Designing a minibinder against FlgB

One methionine stands out at this site on FlgB, a flagellar basal body rod protein from Pseudomonadota: every helix of the starting binder reaches it. Around it lie hydrophobic side chains from several target helices, bordered by charged residues.

Target sequence: MSIDLVSAIASKALDGLFVRQIATANNIANASSEGFMPTSVSFEDALRNAAEVHAGDDTARIATRVANVTPLLTIETTGLTQGSRLDREIATASETSARYAMVTGMLDRTLQMQMLAIKGA

Starting binder, 64 residues in three helices: MNLSAKEAVKLWVSSLKYAAKNDGGPDAEDILKLFIDTFFYLWEEIDPEDFLRARKEVDKEEKN

This is the structural model for those sequences.
């Protein structure tokens, strides 16, 4: 049960990272387009808040809160130069890819442990 | 507490093993909180590339 919930949290994190990768790719592809409004993606605080254990919580209540987390897209309003913004977007894409791989690896290990627990029972 | 990437990987693996052994036991709420806190600590504080590298090292040590 506890491991199932952490797997759900990890899956939601992957969803948020995927949305961020799409938004970042669009920002990069349109870096030279006048009038394009780049977006950033926020989900980590919402996911952490949804996953926080409160007195009286059970796994099902937490899982419902986690399932309702949706990434928030926000229009960038900074006055950054076009070159500085592109460098930031490229760095974000790289970090997002590495973090996606990290979370995928954590999820794989979690699923392996669930399989062992089933067999060991 | 600030952990190295290798220590963080070991914490993740240990938390998984403990949760698997104690699912549904008397400490279930504490175990769940620790497990969730560990996930977000790794997510927020540990460099993902360092984590991936350290994971391979820890996996080899754990299989001896």
């Amino acid at each position: 049960m506890s491991i199932d919930l952490v797997s759900a949290i990890a899956s939601k994190a992957l969803d948020g990272l995927f949305v961020r990768q799409i938004a970042t790719a669009n920002n990069i592809a349109n870096a030279s387009s006048e009038g394009f409004m780049p977006t950033s993606v926020s989900f980590e605080d919402a996911l952490r808040n949804a996953a926080e254990v409160h007195a009286g919580d059970d796994t099902a209540r937490i899982a419902t809160r986690v399932a309702n987390v949706t990434p928030l897209l926000t229009i960038e309003t900074t006055g950054l130069t076009q070159g500085s913004r592109l460098d930031r977007e490229i760095a974000t894409a790289s970090e997002t890819s590495a973090r996606y791989a990290m979370v995928t690896g954590m999820l794989d290990r979690t699923l392996q442990m669930q399989m062992l627990a089933i067999k060991g029972a | 507490m600030n952990l190295s990437a290798k220590e963080a990987v070991k914490l993740w693996v240990s938390s998984l093993k403990y949760a698997a052994k104690n699912d549904g036991g008397p400490d279930a709420e504490d175990i769940l909180k620790l497990f969730i806190d560990t996930f977000f600590y790794l997510w927020e504080e540990i460099d993902p590339e360092d984590f991936l590298r350290a994971r391979k090292e820890v996996d080899k040590e754990e299989k001896n």

That methionine is target M106. All structures and outcomes here are computed, and none has been measured at the bench. Each mutant is compared with the parent, meaning the best design so far, and mutations always refer to the binder.

D23V with L32A ranks about the same as the parent. In the binder's loop, valine keeps the aspartate's contact with target M1. On helix 2, alanine still touches target S2 but loses L5 and V53. Binder I36 picks up target L5, which may compensate.

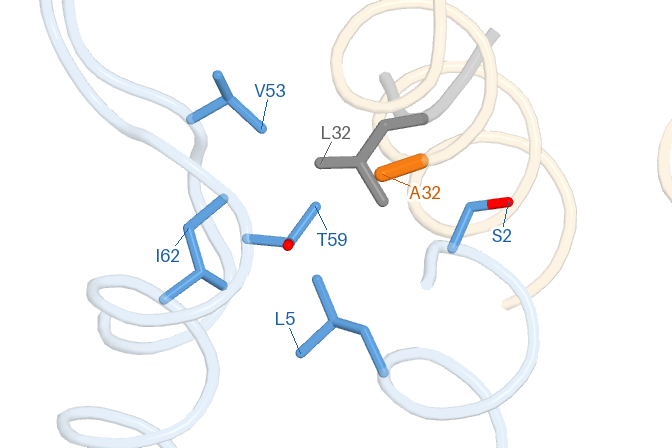
L32A, with the old side chain in gray, the new one in orange, and target residues including S2, L5 and V53 in blue. Dashes in these pictures mark polar contacts in a single prediction; the description keeps to bonds found in a majority of the models.

I36V leaves the ranking essentially unchanged. One carbon shorter, this helix 2 side chain keeps target A51 but no longer reaches I9, while binder W12 gains target R109. Position 36 seems to tolerate a small trim.

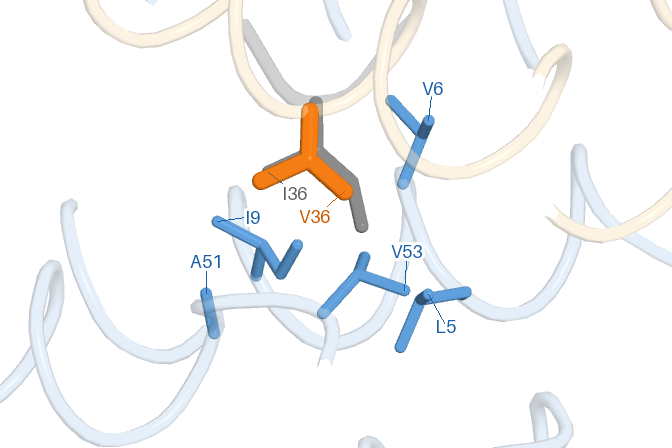
I36V near target I9, A51 and V53.

Pairing W12L with I36V also makes little difference. Leucine on helix 1 stays against target M106 but gives up V6, and valine again loses target I9. Nearby binder aromatics gain contacts with target M102, V103 and M106, possibly offsetting the lost bulk.

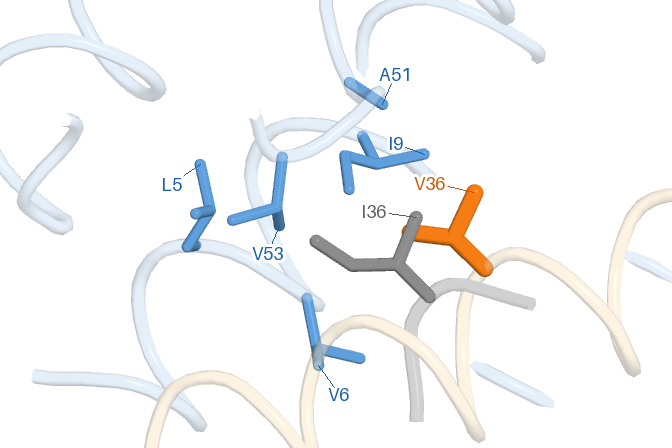
I36V in the W12L double mutant, near target V6, I9 and A51.

F40L with L42F ranks lower. In the parent, these helix 2 positions face different patches: F40 lies against target I9, L47, R48 and A51, and L42 against M106. The mutant cannot be placed reliably on the target, so neither its contacts nor the responsible mutation can be identified.

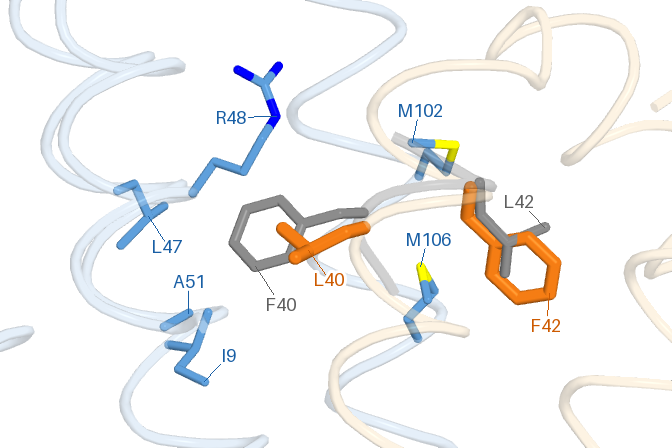
F40L and L42F with target I9, L47, R48, A51 and M106.

F39P plus R55W is predicted to diminish binding. The parent's F39 rests on target I9, A10 and M106, and its R55, on helix 3, meets target G105. No dependable complex emerges for the mutant. Proline removes an aromatic ring and tends to break helices, making it a plausible cause, but the tryptophan could also contribute.

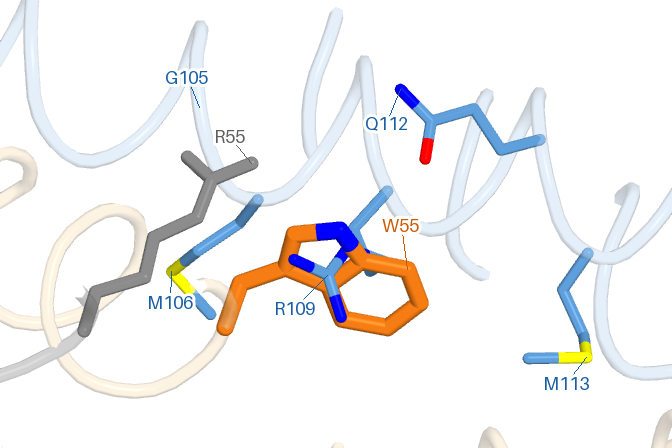
R55W laid onto the parent's pose, near target G105, M106 and R109.

L32Y ranks level with the parent. Tyrosine keeps target L5 and V53, trades S2 for T59 and I62, and hydrogen bonds to the backbone of target D57. The extra reach brings no evident advantage.

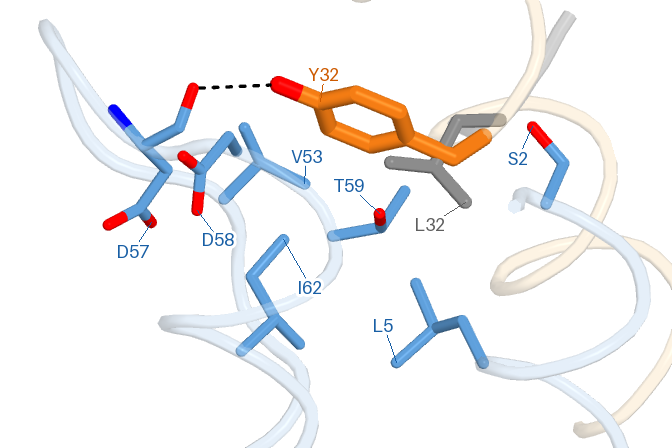
L32Y among target L5, V53, D57, T59 and I62.

With L32E, predicted binding again hardly moves. Glutamate touches target S2 and L5, loses V53 and hydrogen bonds to T59. That a charge is accepted suggests a partly exposed position at the rim of the interface.

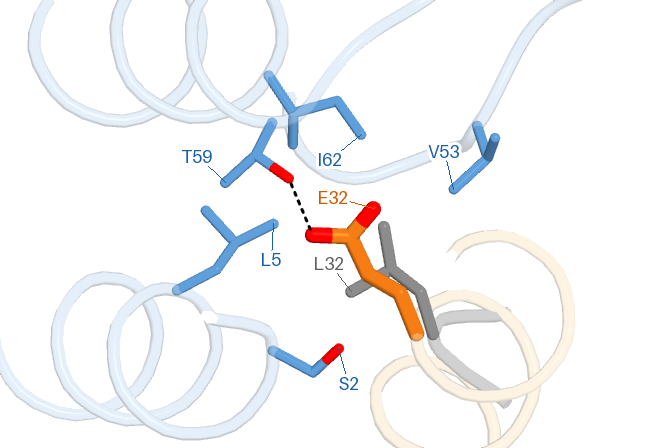
L32E beside target S2, L5 and T59.

F40L combined with P48I ranks lower. Binder P48 sits early in helix 3, against target A98, R99 and M102, and the mutant's placement is too uncertain to show what replaces those contacts. Proline often suits a helix's first turn, so its loss may matter. However, F40L is shared with an earlier lower-ranking mutant and could equally be responsible.

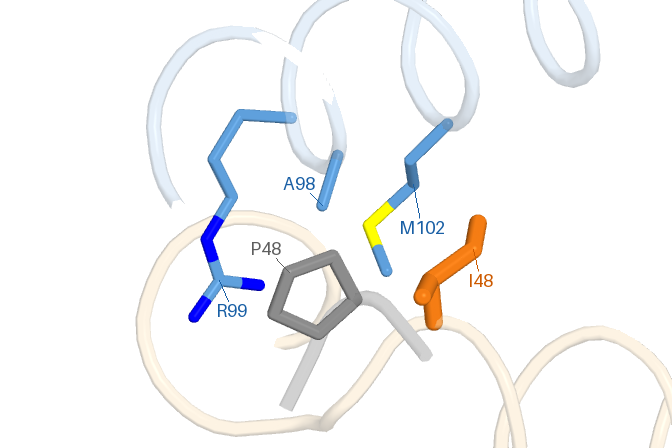
P48I with target A98, R99 and M102.

A19L with R55N ranks higher and becomes the parent. On helix 1, position 19 shifts its contact from target I3 to S2. Position 55 leaves target G105 and hydrogen bonds to R109, which binder W12 now also touches. Replacing a positive side chain with a neutral hydrogen bond acceptor makes sense beside an arginine, although its effect cannot be separated from the leucine's.

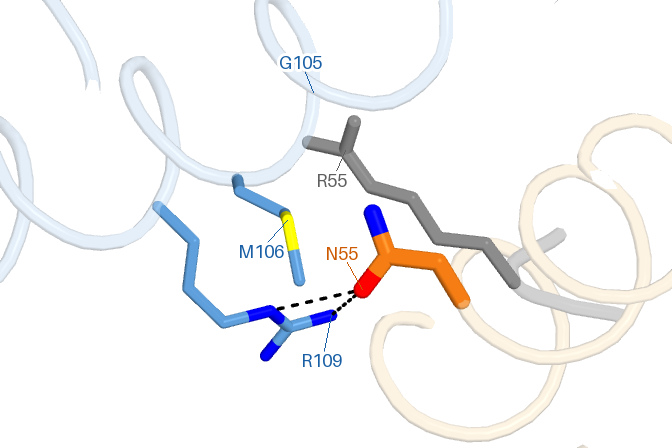
R55N near target G105, M106 and R109.

L16R with F51K ranks far lower. In the parent, L16 on helix 1 contacts target I3, R109, T110 and M113, while F51 on helix 3 covers target M102 and M106. The mutant has no trustworthy bound arrangement. Putting positive charges into these largely hydrophobic contacts, near a target arginine, is probably costly, though either mutation could dominate.

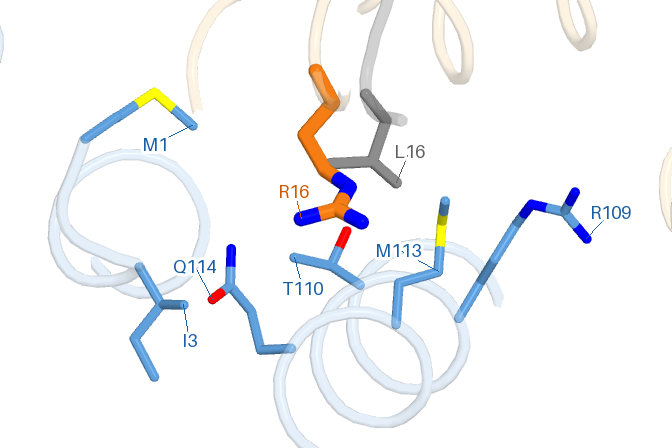
L16R with target I3, R109, T110 and M113.

F40D comes out about even with the parent. Aspartate gives up the ring's contacts with target I9, L47 and A51 but forms a salt bridge with R48, which may repay the lost packing. An aromatic is evidently not required here, so losing the ring is not by itself a convincing explanation for the F40L mutants.

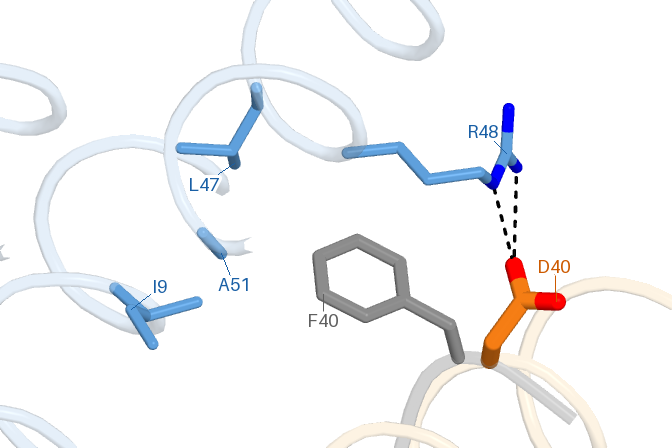
F40D beside target I9, L47, R48 and A51.

D59R is predicted to boost binding and is carried forward. The aspartate on helix 3 forms a salt bridge with target R109. Arginine instead pairs with target D108, hydrogen bonds to Q112 and lies against R109. Its longer reach appears to outweigh both the nearby like charge and the loss of a backbone hydrogen bond between binder N55 and target R109.

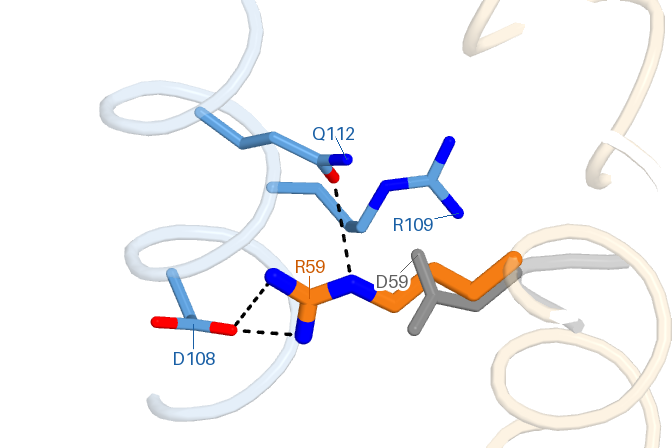
D59R with target D108, R109 and Q112.

N55Q ranks lower than this new parent. Asparagine sits against target R109 and hydrogen bonds to it, whereas glutamine only grazes G105 and R109. Both carry an amide, so the likely issue is geometry: the extra methylene moves that group out of position.

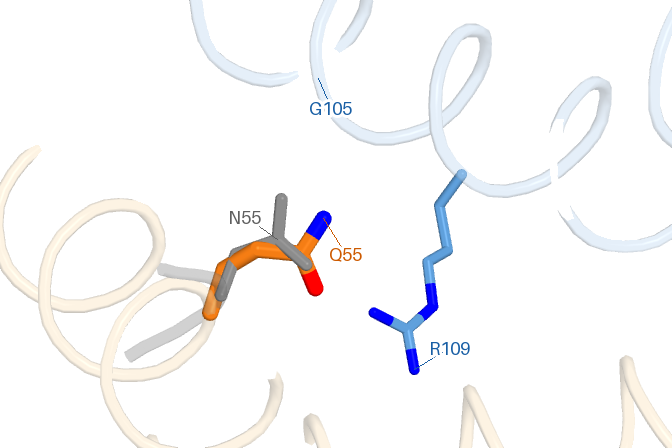
N55Q near target G105 and R109.

W43L ranks higher and is kept. The tryptophan on helix 2 contacts target A13, F43, E44 and R99, while leucine retains only the backbone hydrogen bond to R99. Elsewhere, binder K33 gains target V53, binder F40 gains target I9, and binder E44 meets the target's own E44. A smaller side chain may let the whole helix settle better, since the local contacts alone do not explain the gain.

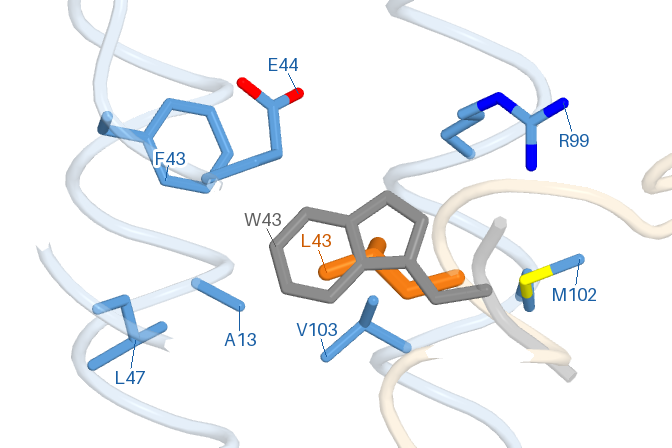
W43L among target A13, F43, E44 and R99.

R59Y has no appreciable effect on the ranking, and arginine stays. Tyrosine lies against target R109 without the salt bridge to D108 or the hydrogen bond to Q112, but also without the charge repulsion. Arginine's advantage over aspartate may therefore owe something to packing on target R109, which both larger residues provide.

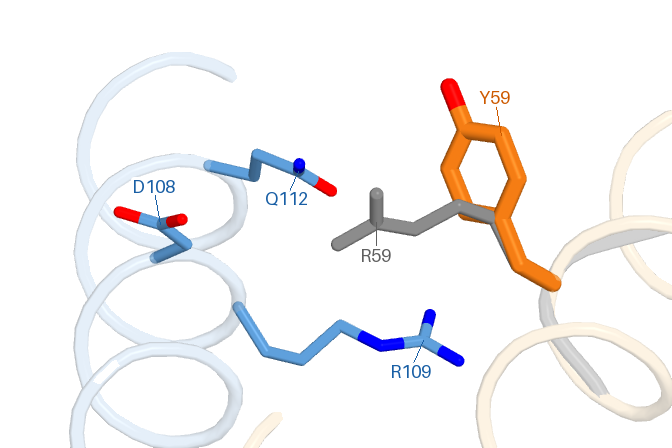
R59Y with target D108, R109 and Q112.

F35A with F51Y ranks far higher, and both mutations are retained. Alanine on helix 2 only brushes target V6, where phenylalanine sits firmly against it, and tyrosine keeps the contacts with target M102 and M106. On helix 1, W12 gains target V6 and T110 and L19 gains target I3, although some other contacts disappear, including binder L16 with target R109. Removing the ring at 35 may make room for helix 1, but neither mutation is tried alone, so the credit belongs to the pair.

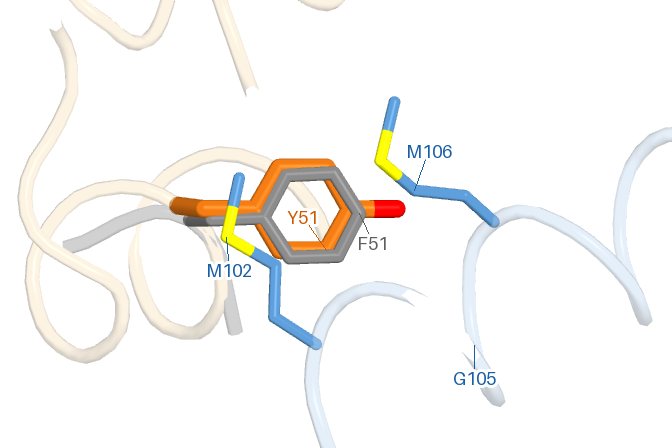
F51Y beside target M102, G105 and M106.

L32F with E44S ranks about the same and is not kept. Phenylalanine keeps target L5 and trades S2 for M1, V6, I9 and V53. Serine, on helix 2, scarcely reaches target R99 and loses the salt bridge to R48, while also removing a negative charge near target D45. The effects may cancel, or each may simply be small.

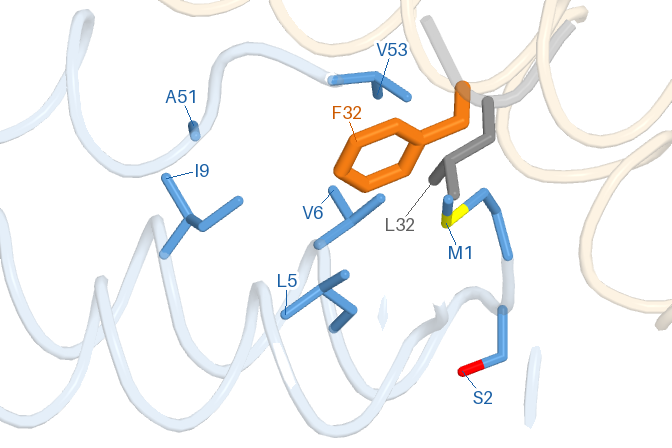
L32F among target M1, L5, V6, I9 and V53.

The best design overall carries A19L, F35A, W43L, F51Y, R55N and D59R. It ranks far higher than the start, and its interface is modelled with confidence.

Final sequence: MNLSAKEAVKLWVSSLKYLAKNDGGPDAEDILKLAIDTFFYLLEEIDPEDYLRANKEVRKEEKN

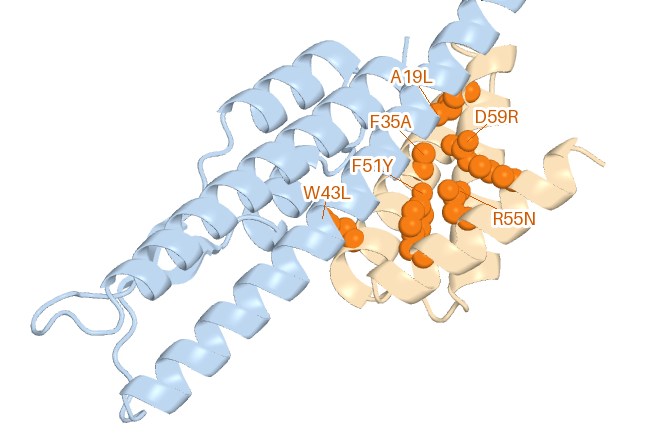
The final complex, with the target in pale blue, the binder in pale orange and the side chains that differ from the start as orange spheres.

For this target, the predictions favor a hydrophobic center with well-placed polar groups at its edge. Binder W12, F39, L42 and Y51 surround target M106, binder L16 covers target V6, T110 and M113, and binder P48 meets target A98, R99 and M102. Near target R109, position 55 does better with asparagine than glutamine, and position 59 suits a large side chain such as arginine or tyrosine.

More bulk is not always favored: leucine outranks tryptophan at 43, and alanine at 35 does well alongside Y51. Position 32 accepts varied chemistry, and 40 takes either phenylalanine or an aspartate that pairs with target R48. The changes to avoid, each seen only in double mutants, are positive charges at 16 and 51, proline at 39 with tryptophan at 55, and F40L combined with L42F or P48I.